The target is a ribonuclease HI family protein from the Patescibacteria group.

Target sequence: MMQSMINLQATDQVKIFSDGGARGNPGPAATGYVVIVGEEVVWEDKNYLGETTNNVAEYEAIKQALSKIASLPLLPKSIDCFLDSELVVKQLKGEYKIKQAHLALHATQVYQLIKQMKERGCAQISFNYVPRTQNKAADALVNQALDAQAKL

Starting binder sequence: SVEELFRKLVEEIDEVDGNALVEKMLRKIEELGKSGVSSEELLKLLDTLAEMVFKIDRWQDAKEEGRDPGMSEEEVKELKKELYEYIENQ

The predicted pose of the binder on its target:
């Protein structure tokens, strides 16, 4: 059983880098994310999503990363999340309208996760844009998942 | 706060095309959350709703862009009816 290989402390400086992408829009899509404490990657994962869009994959990636942290017995007080989608970051921060109904539902899932995590002591979760060149680890995981699926 | 972001999202939905269905979905989610339905159950419900709505959104985009939408108007109408019934039974 592969659960709970990481332990976090309330005072840990936790960063998440997530990425989601599709080959075609829509097309074969995947997620990738890394969880970093200090400068050390303490967890990473990737998942094939099937056929969907780049934006859905981006939302799925951050949802999967936050869900992983939420599954832990102890949560950090704060998490800084980094995505290379300016659109998704601004939508999650409430700075951009979400005009696509399905994306609004995905954003609602993220908000429900944040609410749950806040109730358990994770009071500060931020969303920050980074250029793709600063999101290489998550991007590599996305490509690994897509490449693995393409060989099947 | 999460409550403020959710309230803002609901307000924005009032201005989105075809929004009566989405508004009904979001208000149902809010009702279920207040009634004590677990966060895990709400997330699963939202997954199901997002998948069903994705098909409708893609259909609408294709029509507006002049592409083949892949479904007839009758098929979309039936999907919307199934979605309404699904929401009502939650």
């Amino acid at each position: 059983m592969m659960q709970s290989m990481i332990n976090l402390q309330a005072t840990d400086q936790v960063k998440i880098f997530s990425d989601g992408g599709a080959r075609g829009n829509p097309g074969p899509a995947a997620t990738g994310y890394v969880v970093i404490v200090g400068e050390e990657v303490v967890w990473e994962d990737k998942n094939y999503l099937g056929e969907t869009t780049n934006n859905v994959a981006e939302y799925e990636a951050i949802k999967q990363a936050l869900s992983k942290i939420a599954s832990l017995p102890l949560l950090p007080k704060s998490i800084d999340c980094f995505l290379d989608s300016e659109l998704v970051v601004k939508q999650l921060k409430g700075e951009y309208k979400i005009k696509q109904a399905h994306l609004a539902l995905h954003a609602t899932q993220v908000y429900q996760l944040i609410k749950q995590m806040k109730e358990r002591g994770c009071a500060q979760i931020s969303f920050n844009y980074v250029p793709r060149t600063q999101n290489k680890a998550a991007d590599a995981l996305v490509n690994q998942a897509l490449d693995a699926q393409a060989k099947l | 706060s999460v409550e403020e972001l959710f309230r803002k999202l609901v307000e924005e939905i009032d201005e989105v095309d075809g929004n009566a269905l989405v508004e009904k979905m979001l208000r149902k989610i809010e009702e279920l959350g207040k009634s004590g339905v677990s966060s895990e159950e709400l997330l699963k419900l939202l997954d199901t709703l997002a998948e069903m709505v994705f098909k409708i959104d893609r259909w609408q985009d294709a029509k507006e862009e002049g592409r083949d939408p892949g479904m007839s108007e009758e098929e979309v109408k039936e999907l919307k009816k199934e979605l309404y019934e699904y929401i009502e039974n939650q």

All structures and outcomes below are computed predictions, and none has been tested experimentally.

The first variant combines the binder substitutions L9R, L26F and L49R, which are expected to weaken binding greatly relative to the starting design, the initial baseline. No reliable pose emerges. In the baseline, L9 on binder helix 1 packs against target I98, A104, T108 and Y111, L26 on helix 2 meets target L105 and T108, and L49 on helix 3 grazes L105. Arginine is plausibly costly in such nonpolar surroundings, although the substitutions cannot be judged separately.

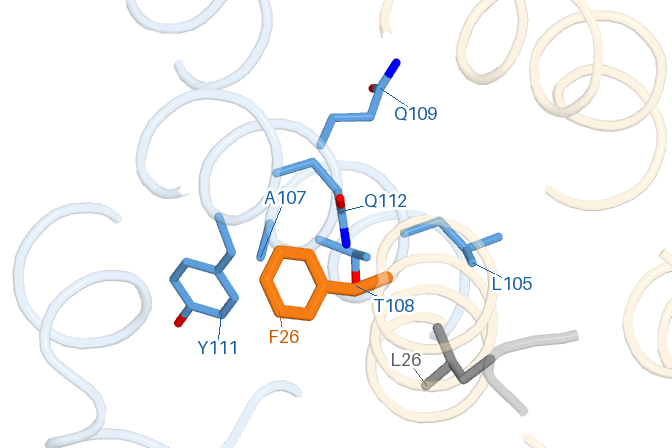
L26F is overlaid on the baseline pose near target L105, T108 and Y111, with the old side chain gray, the new one orange and target residues blue. Dashes in these pictures mark polar contacts in a single prediction; only those that persist from model to model count as bonds in the text.

As for V2L, A50L and F54W, the binder ends up with far worse predicted binding and no dependable pose. Binder V2 originally rests on target Y111, I114 and K115, A50 on L105 and H106, and F54 on T53, V56 and H102. Each replacement is larger, so crowding is a possible cause, particularly where alanine allows a close approach to the target helix.

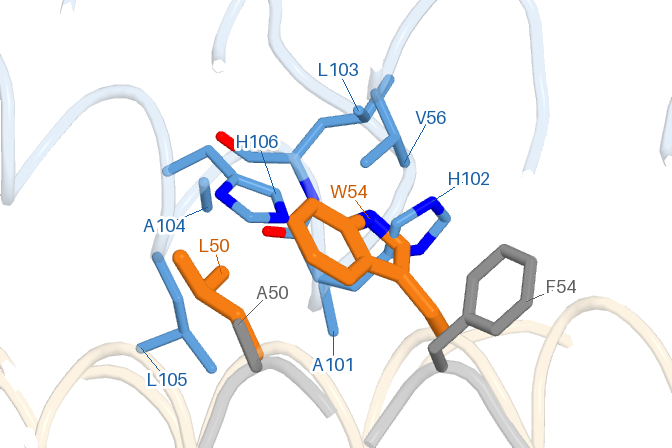
F54W and A50L are overlaid on the baseline pose beside target V56, H102, L105 and H106.

Introduced into the baseline, F6Y, E15L and L42Y produce a large predicted loss in binding. The model cannot place the binder with confidence. E15L removes the charge that pairs with target K97, F6Y adds a hydroxyl to a ring lying against target T108, and L42Y enlarges a side chain that only brushes target Q112. Any of these could contribute.

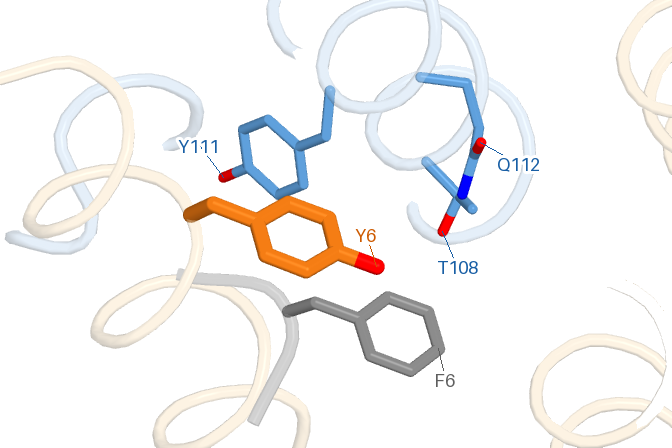
F6Y is superimposed on the baseline pose near target T108, Y111 and Q112.

The combination of K8N, L46Y and R58F is likewise expected to weaken binding sharply, leaving the pose uncertain. In the baseline, binder K8 scarcely reaches target G94, R58 lies against target P26, and L46 on helix 3 packs on target T108 and Q109. A rigid tyrosine ring may fit poorly in the space that leucine fills between the helices.

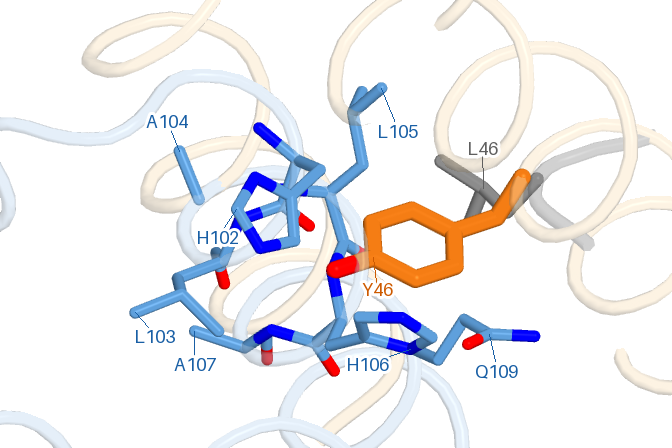
L46Y is overlaid on the baseline pose beside target L105, H106 and Q109.

With V53L and F54I, the binder ends up binding worse in the prediction. Binder L53 keeps valine's contacts with target A101, H102 and L105, but I54 retains only H102, perhaps because a branched chain lacks the reach of a ring. The pose also shifts: binder V2 and L5 leave target Y111, while binder G18 and N19 form hydrogen bonds to the backbone of target I98.

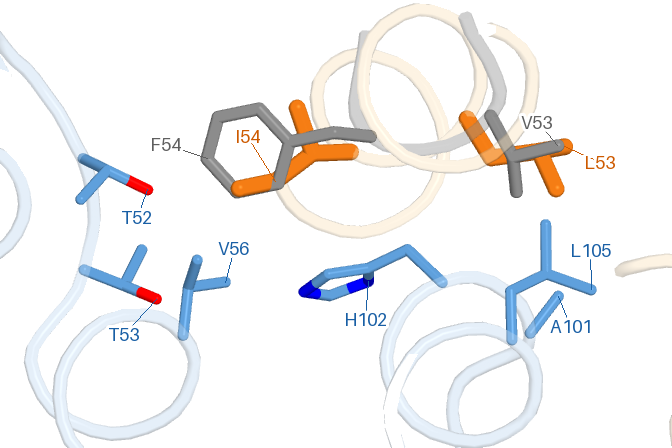
F54I and V53L are shown with target T53, V56, A101, H102 and L105.

Placed in the baseline together, L5K and L46F produce a steep loss in predicted binding, with no credible pose. L5K puts a charge where binder helix 1 meets the ring of target Y111. L46F again brings an aromatic group to target T108 and Q109, which fits the suspicion of crowding without isolating it.

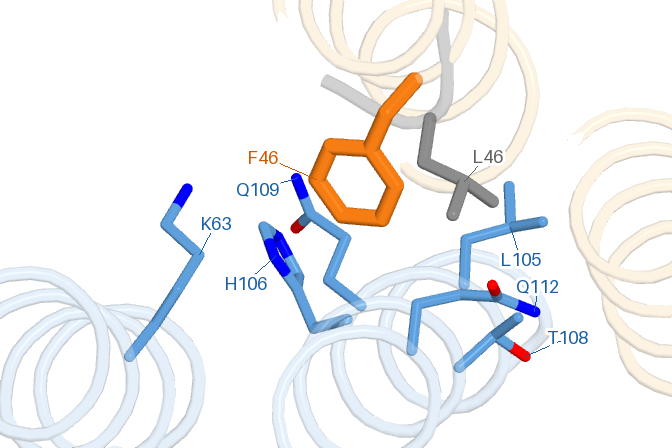
L46F is superimposed on the baseline pose near target L105, T108 and Q109.

The model suggests that L5K, V53I and V76A weaken binding greatly. Binder K5 holds no steady target contact, and in a shifted pose binder V2 loses target Y111 and I114 while L9 loses I98. Binder I53 keeps valine's partners, and position 76 on helix 4 stays clear of the target. The contacts point toward lysine, though changes within the binder's fold could also matter.

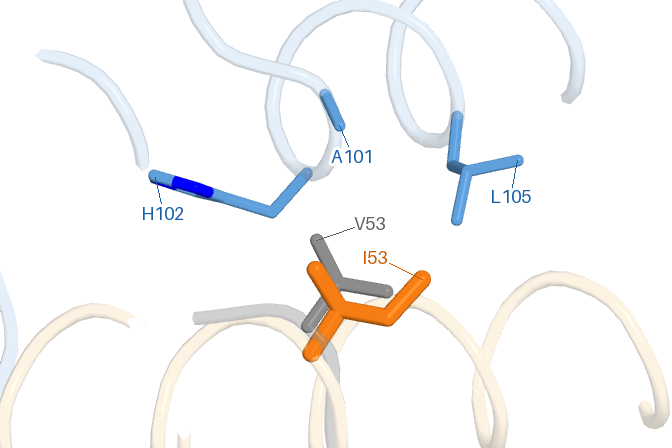
V53I is shown beside target A101, H102 and L105.

As for F6Y, L46A and F54K, the computed binding is far worse, and no trustworthy pose is found. Alanine removes most of the side chain that covers target T108 and Q109, and lysine replaces the ring against target T53, V56 and H102 with a flexible, charged chain. Lost nonpolar packing is a reasonable inference, but F6Y has also appeared in a much weaker variant already.

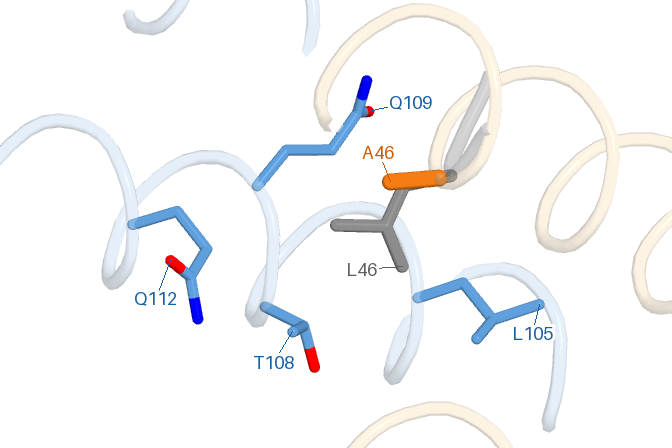
L46A is overlaid on the baseline pose near target L105, T108 and Q109.

Introduced into the baseline, L9F, L42F and F54V produce a large drop in expected binding. The pose is again unresolved. Phenylalanine adds bulk at binder position 9, where leucine already fits among target I98, A104, T108 and Y111, and at position 42 near target Q112. Valine, conversely, offers target H102 much less surface than the original ring.

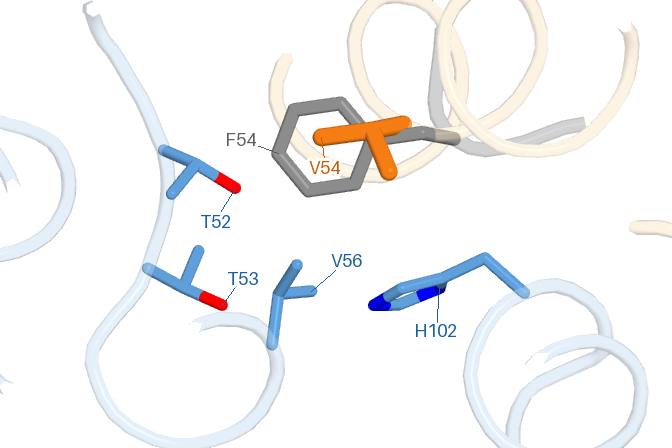
F54V is shown with target T52, T53, V56 and H102.

The pair L5A and F54L is expected to weaken binding. Binder A5 no longer reaches target Y111, and L54, like isoleucine before it, touches only target H102. The pose shifts as well, separating binder V2 from target Y111 and L9 from I98. Both substitutions reduce the available packing surface, which may explain the decline.

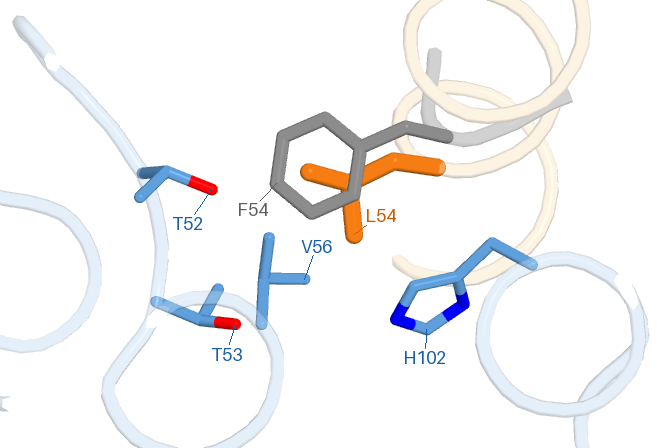
F54L is shown beside target T52, T53, V56 and H102.

With L9I and L46T, the binder ends up with poorer predicted binding. Binder I9 gives up leucine's contacts and merely grazes target L105, while T46 keeps target Q109 but exchanges T108 for L105. Binder V2 and L5 slip off target Y111. Both new residues branch close to the backbone, which changes their shape and generally suits helices less well than leucine does.

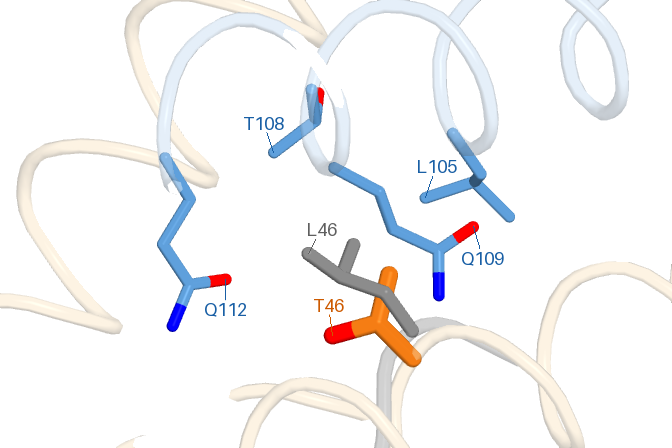
L46T is shown with target L105, T108, Q109 and Q112.

Added to the baseline, L5F and L49M produce a predicted gain in binding. Binder F5 keeps target Y111 and also reaches A107, whereas M49, like leucine, only skims target L105. The broader aromatic surface is the likelier explanation, although it is not tested alone. The gain comes despite binder V2 losing target I114 and E15 losing its salt bridge to target K97. Both substitutions enter the baseline.

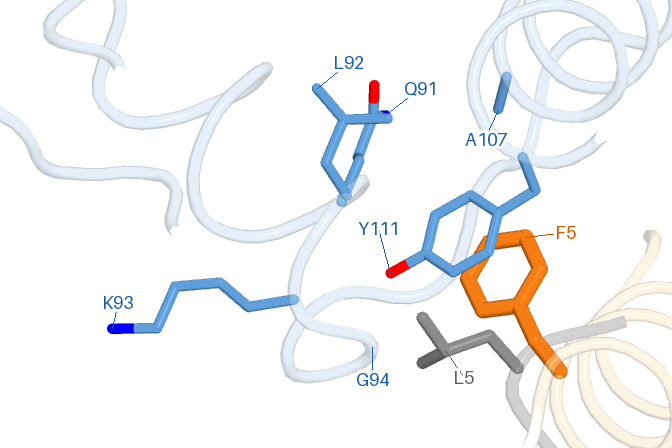
L5F is shown beside target G94, A107 and Y111.

The model suggests that L43Q, D47Q and D57E, all on binder helix 3, strengthen binding. Binder Q43 keeps its backbone hydrogen bond to target Q109 and trades packing on L113 for side-chain hydrogen bonds to Q109 and Q112. Binder D47 forms a salt bridge with target K63 but sits near the like charge of E60. Neutral Q47, able to donate and accept hydrogen bonds, engages both and retains Q109, presumably relieving that repulsion. The longer E57 preserves hydrogen bonds to target H102 and the backbone of A101 and H102, and now packs on Q100 and A101.

The pose shifts, with binder F5 leaving target Y111 and binder G18 and N19 bonding to the backbone of target I98. Those bonds also appear in weaker variants, so they alone do not signal improvement. The three substitutions are carried forward together.

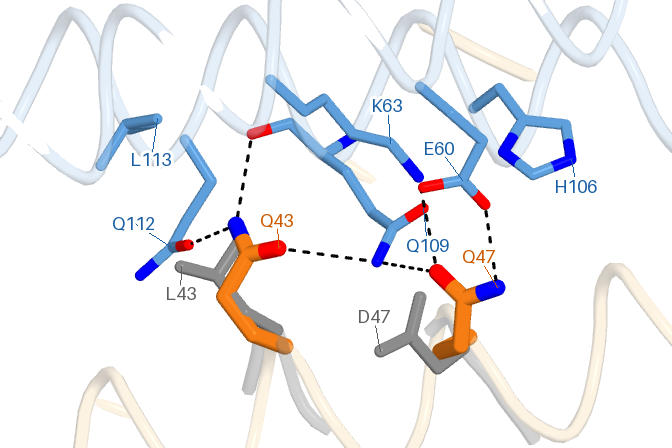
L43Q and D47Q are shown with target E60, K63, Q109, Q112 and L113.

As for D17E, S39E and E57R, the binder ends up far worse in modelled binding, with no reliable pose. In the baseline, binder D17 hardly touches target K97 and I98, and S39 hydrogen-bonds to target Q112. E57R probably matters because arginine cannot accept hydrogen bonds from the backbone NH groups at target A101 and H102, near the start of a helix, where negative charge is generally favorable.

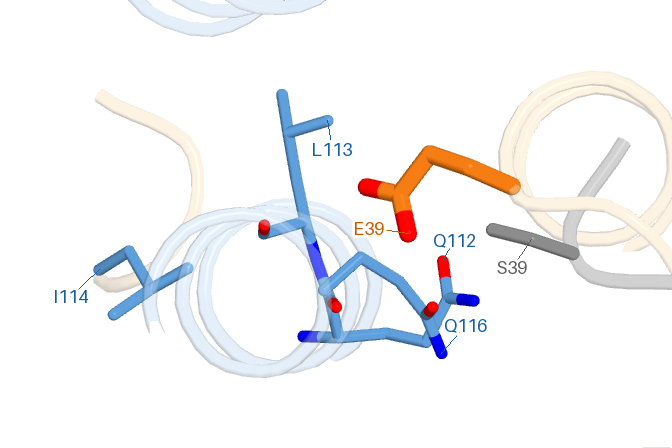
S39E is overlaid on the baseline pose near target Q112, L113 and Q116.

Introduced into the baseline, L26F, Q47L and R58L produce a large loss in predicted binding and leave the pose undetermined. Leucine at binder position 47 cannot hydrogen-bond to target E60, K63 or Q109, and may shield them from water without compensation. L26F also adds bulk against target T108 and Y111, and R58L shortens the chain resting on target P26, so the cause remains uncertain.

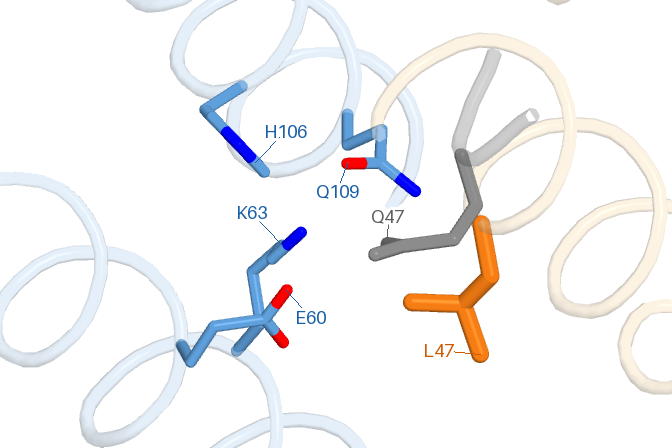
Q47L is superimposed on the baseline pose beside target E60, K63, H106 and Q109.

The combination of D14M, V53Q and F54Y is expected to strengthen binding. Binder position 14 has no steady target contact before or after. Binder Q53 keeps target A101 and H102 but loses L105, and Y54 keeps T53 and H102 but loses V56, so the local contacts do not explain the gain. A shift in pose may contribute: binder F5 now packs on target T108 and Y111, and V2 on Q112, while the bonds to the backbone of target I98 disappear. All three substitutions are retained.

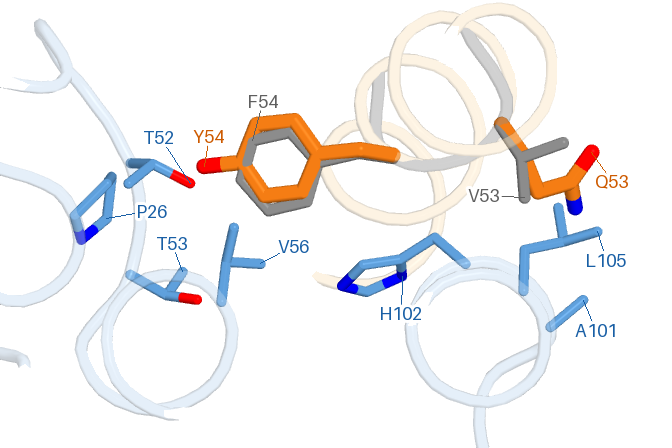
F54Y and V53Q are shown with target T53, V56, A101, H102 and L105.

This variant is the best overall, with a confidently modelled interface and far better predicted binding than the start. It carries L5F, D14M, L43Q, D47Q, L49M, V53Q, F54Y and D57E.

Final binder sequence: SVEEFFRKLVEEIMEVDGNALVEKMLRKIEELGKSGVSSEELQKLLQTMAEMQYKIERWQDAKEEGRDPGMSEEEVKELKKELYEYIENQ

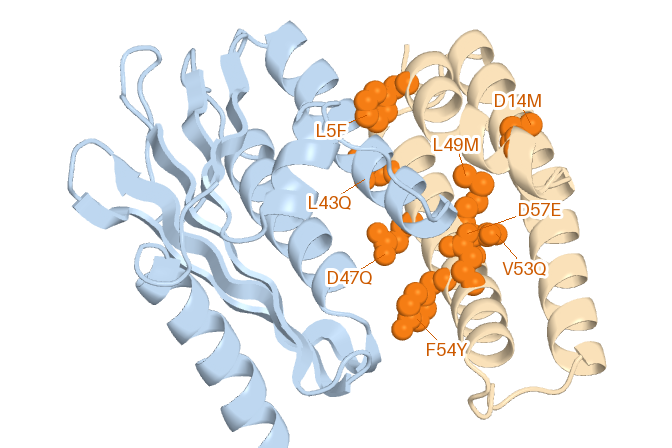
The final complex shows the target in pale blue, the binder in pale orange and the side chains that differ from the start as orange spheres.

The predictions favor a binder that covers the target helix from A101 to Q116 with close-fitting nonpolar groups and meets its polar flank with hydrogen bonds. On binder helix 1, this means phenylalanine at 5 against target A107, T108 and Y111, phenylalanine at 6 against A104, L105 and T108, and leucine at 9 against I98 and A104. On helix 3, it means leucine at 46 over target T108 and Q109, alanine at 50 against L105 and H106, and phenylalanine or tyrosine at 54 against T53 and H102. The favored polar partners are glutamine at 43 for target Q109 and Q112, glutamine at 47 for E60, K63 and Q109, and glutamate at 57 for the backbone of A101 and H102.

Because every variant combines substitutions, these preferences remain inferences. With that limit, the predictions argue against positive charge at binder positions 5, 9 and 57, replacing leucine at 9 or 46, leucine at 47 or 50, and tryptophan or a nonaromatic side chain at 54.